# Substitutions in a minibinder against a bacterial SUI1 domain

The starting design was a 77-residue minibinder modelled against a bacterial SUI1 domain-containing protein.

Target sequence: MSSKRNQSKSIAYQEFGDRSNPEALERSVPDLPPQQQNIRIQATRSGRKGKTVTVMTGFQHSPETLNKLLKQLKSQCGSGGTVKEDTLEIQGDHRQKLLTVLGDLGYKVKISGG

Starting design: SPDILKLRVRIKGSDEPFTTVYLNDDTAGENAEALNRAIRRAKAGEATEEDYEAIAAYIQEMYPEYEQDLELRVVPQ

The predicted pose of the binder on its target:
Amino acid sequence: MSSKRNQSKSIAYQEFGDRSNPEALERSVPDLPPQQQNIRIQATRSGRKGKTVTVMTGFQHSPETLNKLLKQLKSQCGSGGTVKEDTLEIQGDHRQKLLTVLGDLGYKVKISGG
Amino acid sequence: SPDILKLRVRIKGSDEPFTTVYLNDDTAGENAEALNRAIRRAKAGEATEEDYEAIAAYIQEMYPEYEQDLELRVVPQ
Repeated sequence: MSSKRNQSKSIAYQEFGDRSNPEALERSVPDLPPQQQNIRIQATRSGRKGKTVTVMTGFQHSPETLNKLLKQLKSQCGSGGTVKEDTLEIQGDHRQKLLTVLGDLGYKVKISGG
Repeated sequence: SPDILKLRVRIKGSDEPFTTVYLNDDTAGENAEALNRAIRRAKAGEATEEDYEAIAAYIQEMYPEYEQDLELRVVPQ
């Protein structure tokens, strides 16, 4: 008789109802004006497939604002992307484009590494 | 937001804290239709094991630190 949990598979998942939700540990991040935020842009290899992604760090925004910003940036780049914590990632190498777009939005931006 | 799937993610078996990842059902690229459907079903509480495998694979594709098997937890909005 098999377990109902996904413990023996390569990927474990659980669906949580309200009683198991760790949201009480999630912080609320107020939005700061762009001019007070120092954004780093870097390209890196993505995980299993080795494709390039552009990573943007240093944001001080609520999750709602970060997701709205990502939607705008994805549209400008014509690429997919995700939010992970306070970090935005967009598929492909869009460092120069994102430097320009974020700078035009008022952020203090520079390309890191390299 | 009701349009965003919120996830807690970590490497399976790790005792490190979970990391929060947000996915929209408008991703692009290879296999985007299956992924976007999986995201929509996960937001609705209707995801299958195959749907979670697609979501995990996408996360592993986007983040080099997640090459190993993952533990995923869906966070209700």

The binder paired its strands with the target's through backbone hydrogen bonds. In strand 2, binder T20 and Y22 bonded to target E85 and V83, while in strand 3, binder L70, L72 and V74 ran along target A12 and Q14. Helix 2 and the following loop supplied side-chain packing, with binder M62 lying against target V53, E89 and Q91. Salt bridges included binder K6 to target E26, binder D26 to target K74 and binder E65 to target K84.

All structures and outcomes here were computed rather than measured, each effect resting on a model's assessment of the predicted interface. Residues below belong to the binder unless marked as the target's.

## 1. A56G/L70D

A56, in helix 2, rested against target I11, and the backbone of L70, in strand 3, paired with target A12. Predicted affinity following A56G/L70D turned out lower than that of the starting design, which remained the running best. The variant could not be placed reliably. Glycine may have loosened the helix, and aspartate is poorly suited to strands, but their effects were not separated.

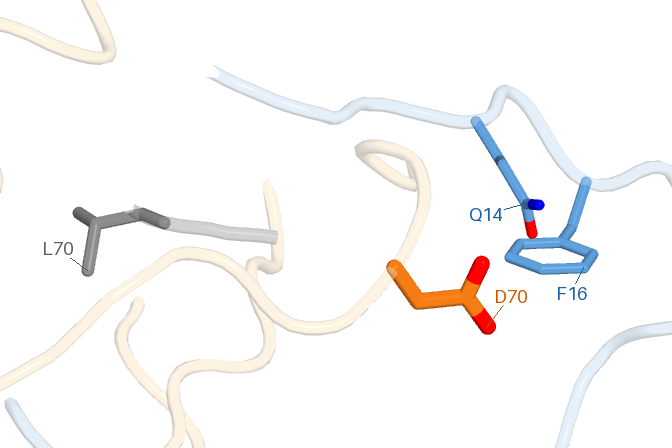
L70D near target Q14 and F16, with the variant laid onto the earlier design's pose (old side chain gray, new one orange, target residues blue). These views use one predicted model apiece and draw its polar contacts as dashes; the text goes by what most predictions agree on, which may be fewer bonds.

## 2. M62N/L72S

M62, in helix 2, lay against target V53, E89 and Q91, while L72 made backbone hydrogen bonds to target A12 and Q14. With M62N/L72S, modelled binding worsened, and the pair was set aside. No dependable pose emerged. Both substitutions exchanged a hydrophobic side chain for a smaller polar one, so packing could have suffered at either site.

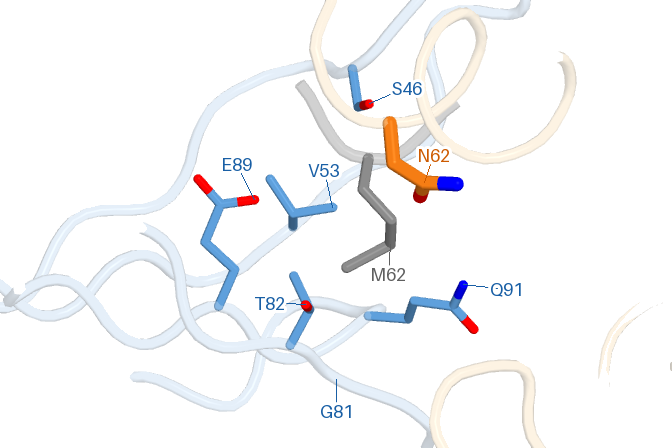
M62N with target S46, V53, G81, T82, E89 and Q91.

## 3. T19S

T19, in strand 2, touched target K84 and E85. The binder with T19S was predicted to be a stronger hit than the running best, and it took over that role. Serine, which keeps threonine's hydroxyl but lacks its methyl group, touched only target E85. The contacts did not explain the gain.

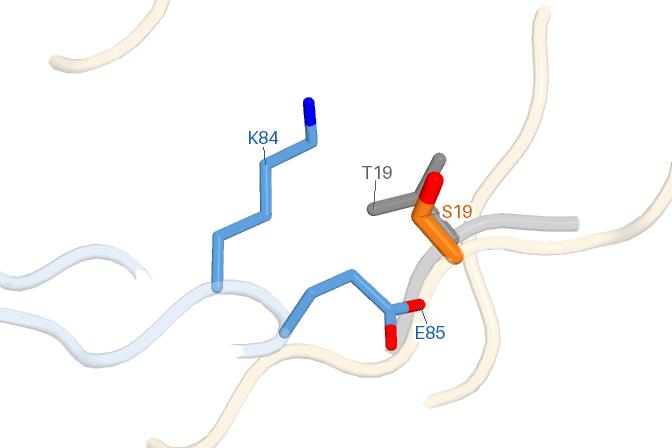
T19S beside target K84 and E85.

## 4. V21W

V21 sat in strand 2 against target K84. Swapped into the running best, V21W severely impaired predicted binding and was dropped. The model gave no trustworthy placement. The large indole ring probably could not fit where valine had, so close to the paired strands.

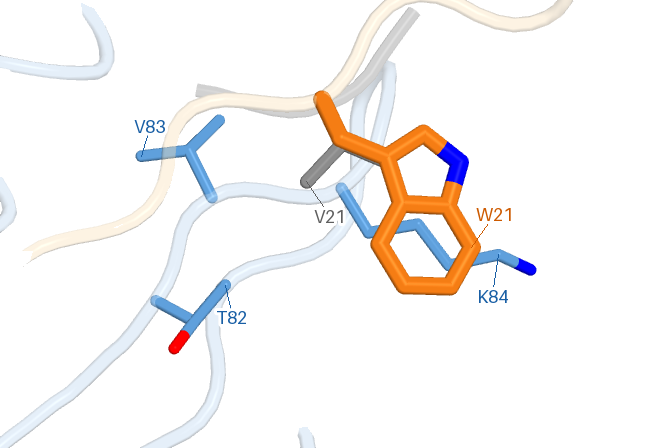
V21W beside target T82, V83 and K84.

## 5. E67L

The loop residue E67 hydrogen-bonded through its backbone to target R48. E67L was evaluated for its effect on binding, and the prediction was unfavorable, so glutamate stayed. Leucine kept that bond and added packing against target G47 and R48. Elsewhere, R73 gained a salt bridge to target E15, but L72 lost its backbone pairing with target A12, which may have outweighed the additions.

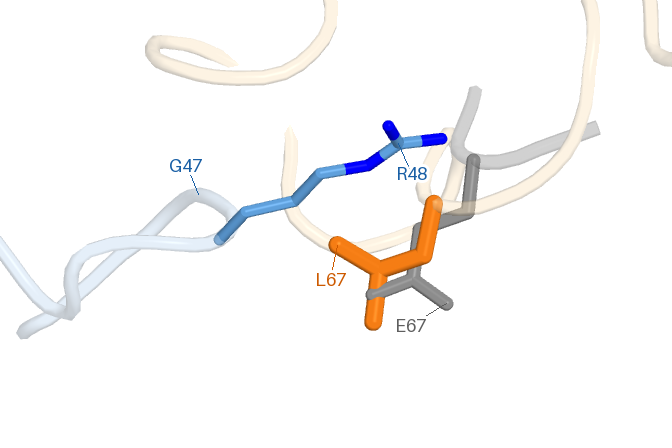
E67L beside target G47 and R48.

## 6. P64R/L72M

P64, in the loop after helix 2, touched target S46, while L72 packed against target I11 and paired with target A12. Computed affinity following P64R/L72M turned out far lower, and the variant was discarded. Its pose was uncertain. Replacing a rigid proline with a long, charged arginine could have disturbed the loop, although this variant alone could not assign the loss.

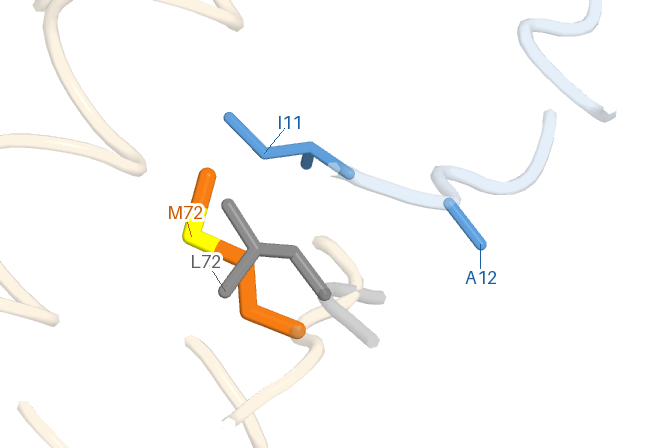
L72M near target I11 and A12, with the variant laid onto the earlier design's pose.

## 7. T20S

T20, in strand 2, used its backbone to hydrogen-bond with target E85. With T20S, predicted binding held about level, and threonine was retained. Serine made the same bonds, and P76 picked up a contact with target G17. Because the bonds came from the main chain, threonine's methyl group probably mattered little.

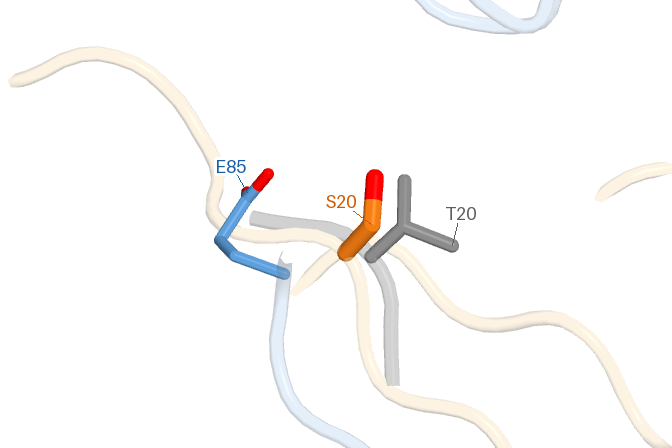
T20S beside target E85.

## 8. L72M

L72, which lay against target I11 and paired with target A12, was now changed alone. The binder with L72M was a stronger predicted hit than the running best and replaced it. Methionine preserved the pairing and packed against target Y13, perhaps because its flexible side chain could reach the aromatic ring. Elsewhere, Q60 met target I11 and Y66 hydrogen-bonded to target K84, while E61 lost its bond to target S46. This result implicated P64R, alone or in combination, in the loss seen in variant 6.

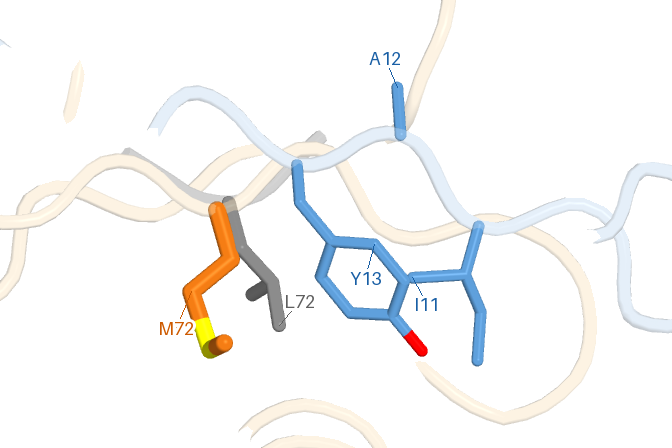
L72M with target I11, A12 and Y13.

## 9. R73T

R73, in strand 3, lay along target Q14 and hydrogen-bonded to it. Introduced into the running best, R73T greatly impaired modelled binding and was not kept. Threonine touched target Q14 and F16 without the hydrogen bond. The binder also shifted, losing the contacts of K12 with target A12 and Q60 with target I11. Arginine's long polar side chain may have helped hold the pose.

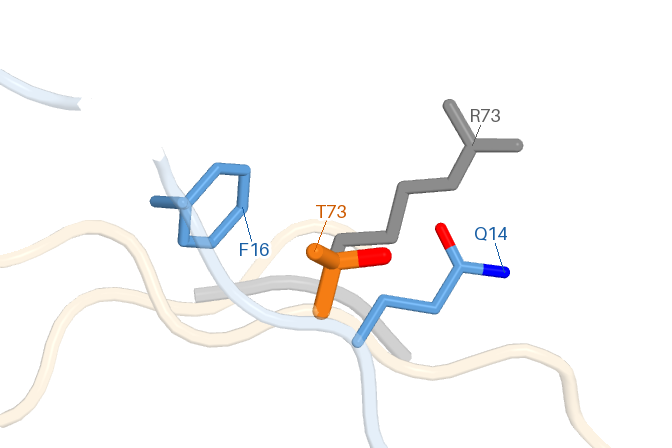
R73T beside target Q14 and F16.

## 10. T27Q/D69G

T27 and D69 both lay in loops, the former without a consistent target contact and the latter only grazing target S10. The computed effect of T27Q/D69G on binding was strongly favorable, and both substitutions were carried forward. Q27 hydrogen-bonded to the backbone of target G81, while G69 still just brushed target S10. Glutamine's longer reach offered one explanation, but glycine might also have eased the turn into strand 3, and neither was tested alone.

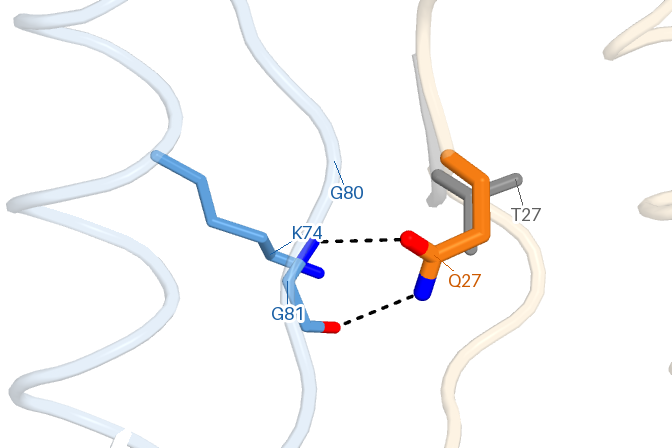
T27Q with target K74, G80 and G81.

## 11. I4Y

I4, near the binder's amino terminus, rested on target N67. Predicted affinity following I4Y turned out essentially unchanged, so isoleucine remained. Tyrosine touched the same residue, while K12 lost contact with target A12. The site apparently had room for a ring but offered it no additional partner.

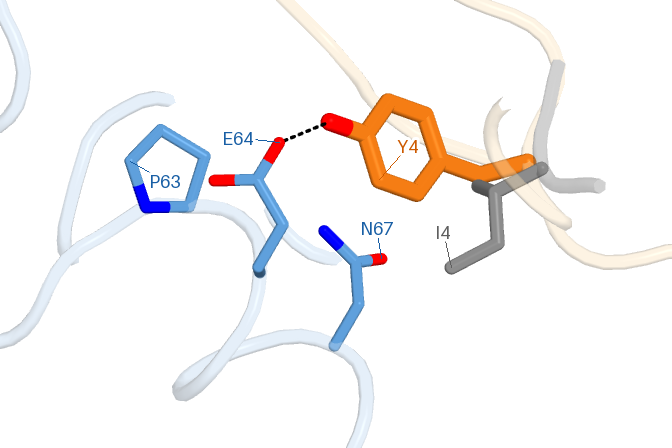
I4Y with target P63, E64 and N67.

## 12. Y66I

The loop residue Y66 both packed against target K84 and hydrogen-bonded to it. With Y66I, computed binding worsened, and tyrosine was kept. Isoleucine made no lasting target contact, and packing by Y52, Q60 and Y63 also diminished. A shorter side chain without a hydroxyl presumably could not engage the lysine as tyrosine had.

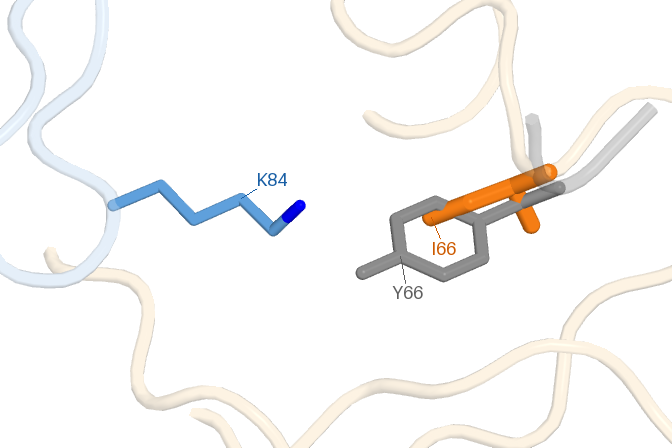
Y66I near target K84.

## 13. S19D/V75W

In the running best, S19 touched target K84 and E85, while V75, just beyond strand 3, skimmed target F16. The binder with S19D/V75W was a weaker predicted hit and was set aside. D19 formed a salt bridge with target K84 but also brought its negative charge close to target E85. W75 made only glancing contact with target F16, G17 and N21. Charge repulsion, a poorly buried tryptophan or both could have been responsible.

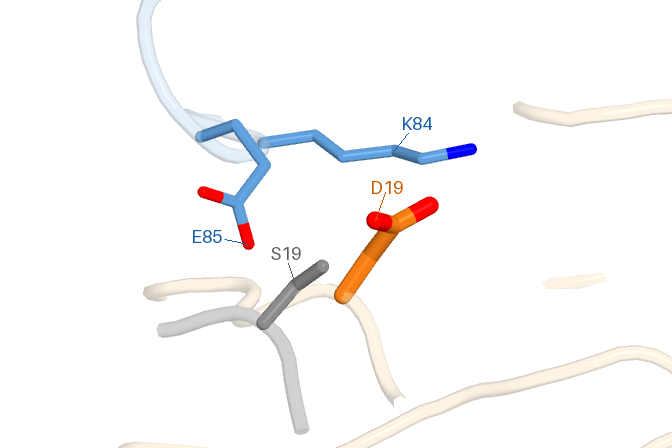
S19D beside target K84 and E85.

## 14. Y22Q

Y22, in strand 2, packed against target P63, N67 and V83 and paired with the backbone of target V83. Swapped into the running best, Y22Q impaired predicted binding and was rejected. Glutamine kept the pairing and hydrogen-bonded to target N67, but no longer packed against target P63 or V83. The ring's broad surface was probably worth more than the new polar contact.

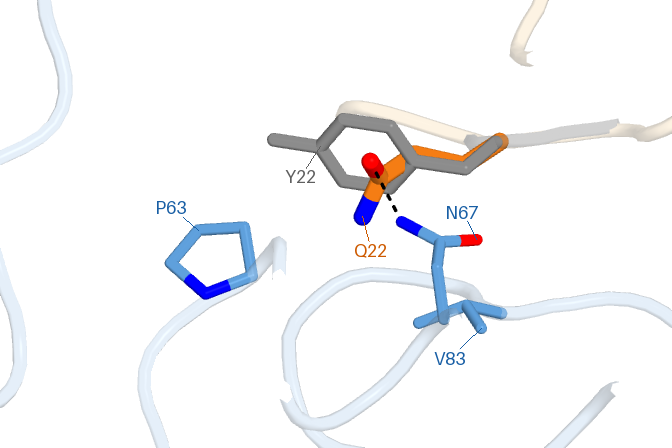
Y22Q with target P63, N67 and V83.

## 15. Y58F/Y63H

Y58, in helix 2, hydrogen-bonded to target T82, and Y63, in the following loop, lay against target T82, K84 and E89. Y58F/Y63H was evaluated for binding, and the prediction was favorable, making this variant the running best. F58 packed against target T82, while H63 took over hydrogen bonding to it and still touched target K84 and E89. This exchange of roles may have suited the threonine's methyl and hydroxyl groups better, though neither substitution could be credited separately.

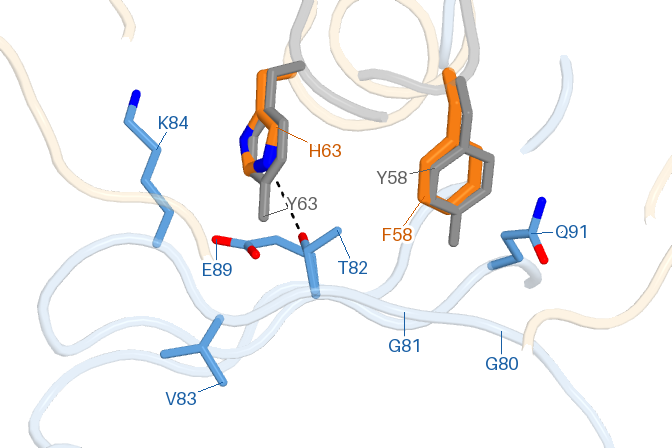
Y58F/Y63H with target G80, G81, T82, V83, K84, E89 and Q91.

## 16. P76N

P76, near the carboxyl terminus, made slight contact with target F16 and G17. Modelled affinity following P76N turned out about the same, and proline stayed. Asparagine found no regular partner, and Y22 lost a hydrogen bond to target E26. Position 76 probably contributed little to the interface.

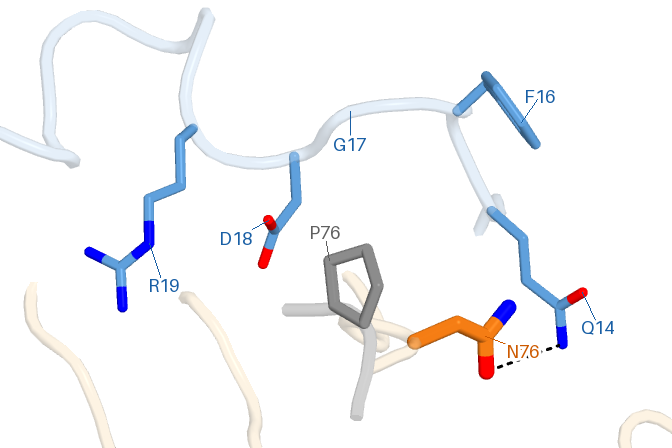
P76N near target Q14, F16, G17, D18 and R19.

## 17. K43M/V74G

K43, in helix 1, had no persistent target contact, and V74, in strand 3, lightly touched target F16. With K43M/V74G, predicted binding worsened, and neither substitution was kept. M43 likewise found no partner, while G74 paired with the backbone of target Q14. The contacts did not account for the loss, which may have arisen within the binder's own fold.

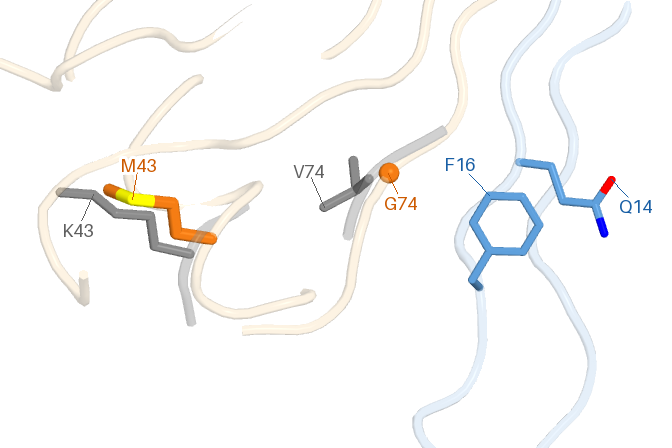
K43M/V74G, with target Q14 and F16 drawn.

## 18. D26L

The loop residue D26 formed a salt bridge with target K74. The binder with D26L was predicted to be a weaker hit than the running best, so aspartate remained. Leucine only grazed target K71 and K74. Losing the charge pair was the likely cost, despite new salt bridges from R8 to target E26 and from E61 to target K51.

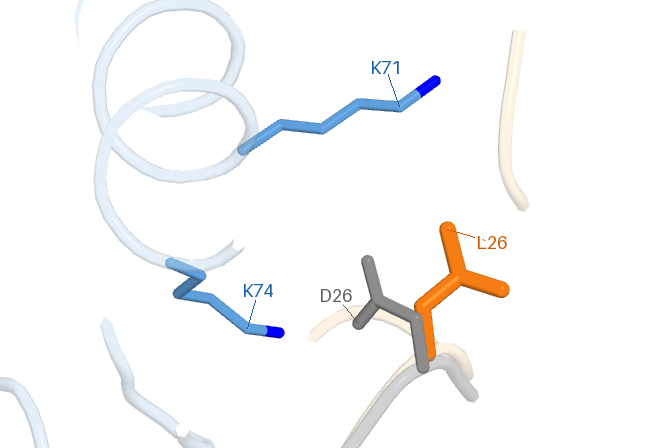
D26L near target K71 and K74.

## The overall best design and what the target favors

The best design was variant 15, which carried T19S/T27Q/Y58F/Y63H/D69G/L72M. It was predicted to bind far better than the start, with a confidently modelled interface.

Final design: SPDILKLRVRIKGSDEPFSTVYLNDDQAGENAEALNRAIRRAKAGEATEEDYEAIAAFIQEMHPEYEQGLEMRVVPQ

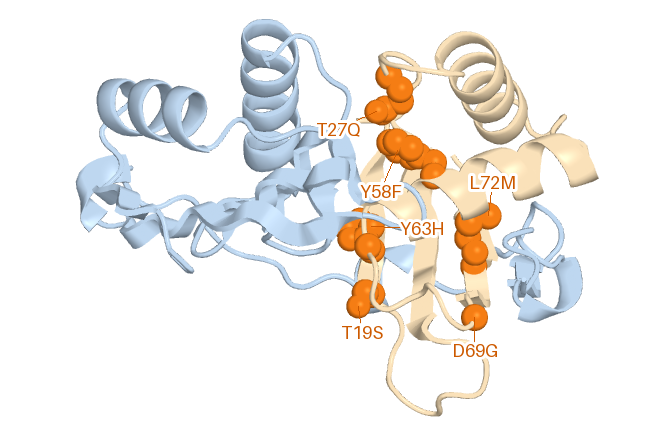
The whole final complex, with the target pale blue, the binder pale orange and the side chains that differ from the start as orange spheres.

The predictions favor a binder that pairs with the target along both strand edges: T20 and Y22 with target E85 and V83, and L70 and M72 with the target stretch from S10 to Q14. On these strands they prefer serine at 19, a compact valine at 21, an aromatic ring at 22, methionine at 72 and arginine over threonine at 73.

Around target T82 and K84, they favor F58 together with H63, supplying packing and hydrogen bonding, and a tyrosine at 66 that can reach the lysine. An acidic residue at 26 suits target K74, and Q27, which reaches target G81, is favored in combination with G69. A56, M62, P64 and L70 appear worth preserving, although the evidence comes from paired substitutions.

The predictions disfavor bulk at 21, loss of the ring at 22 or 66, and leucine in place of the acidic residues at 26 or 67. Positions 4, 20 and 76 tolerated the substitutions tried. Added contacts alone were a poor guide, since several variants gained them while their predicted binding fell.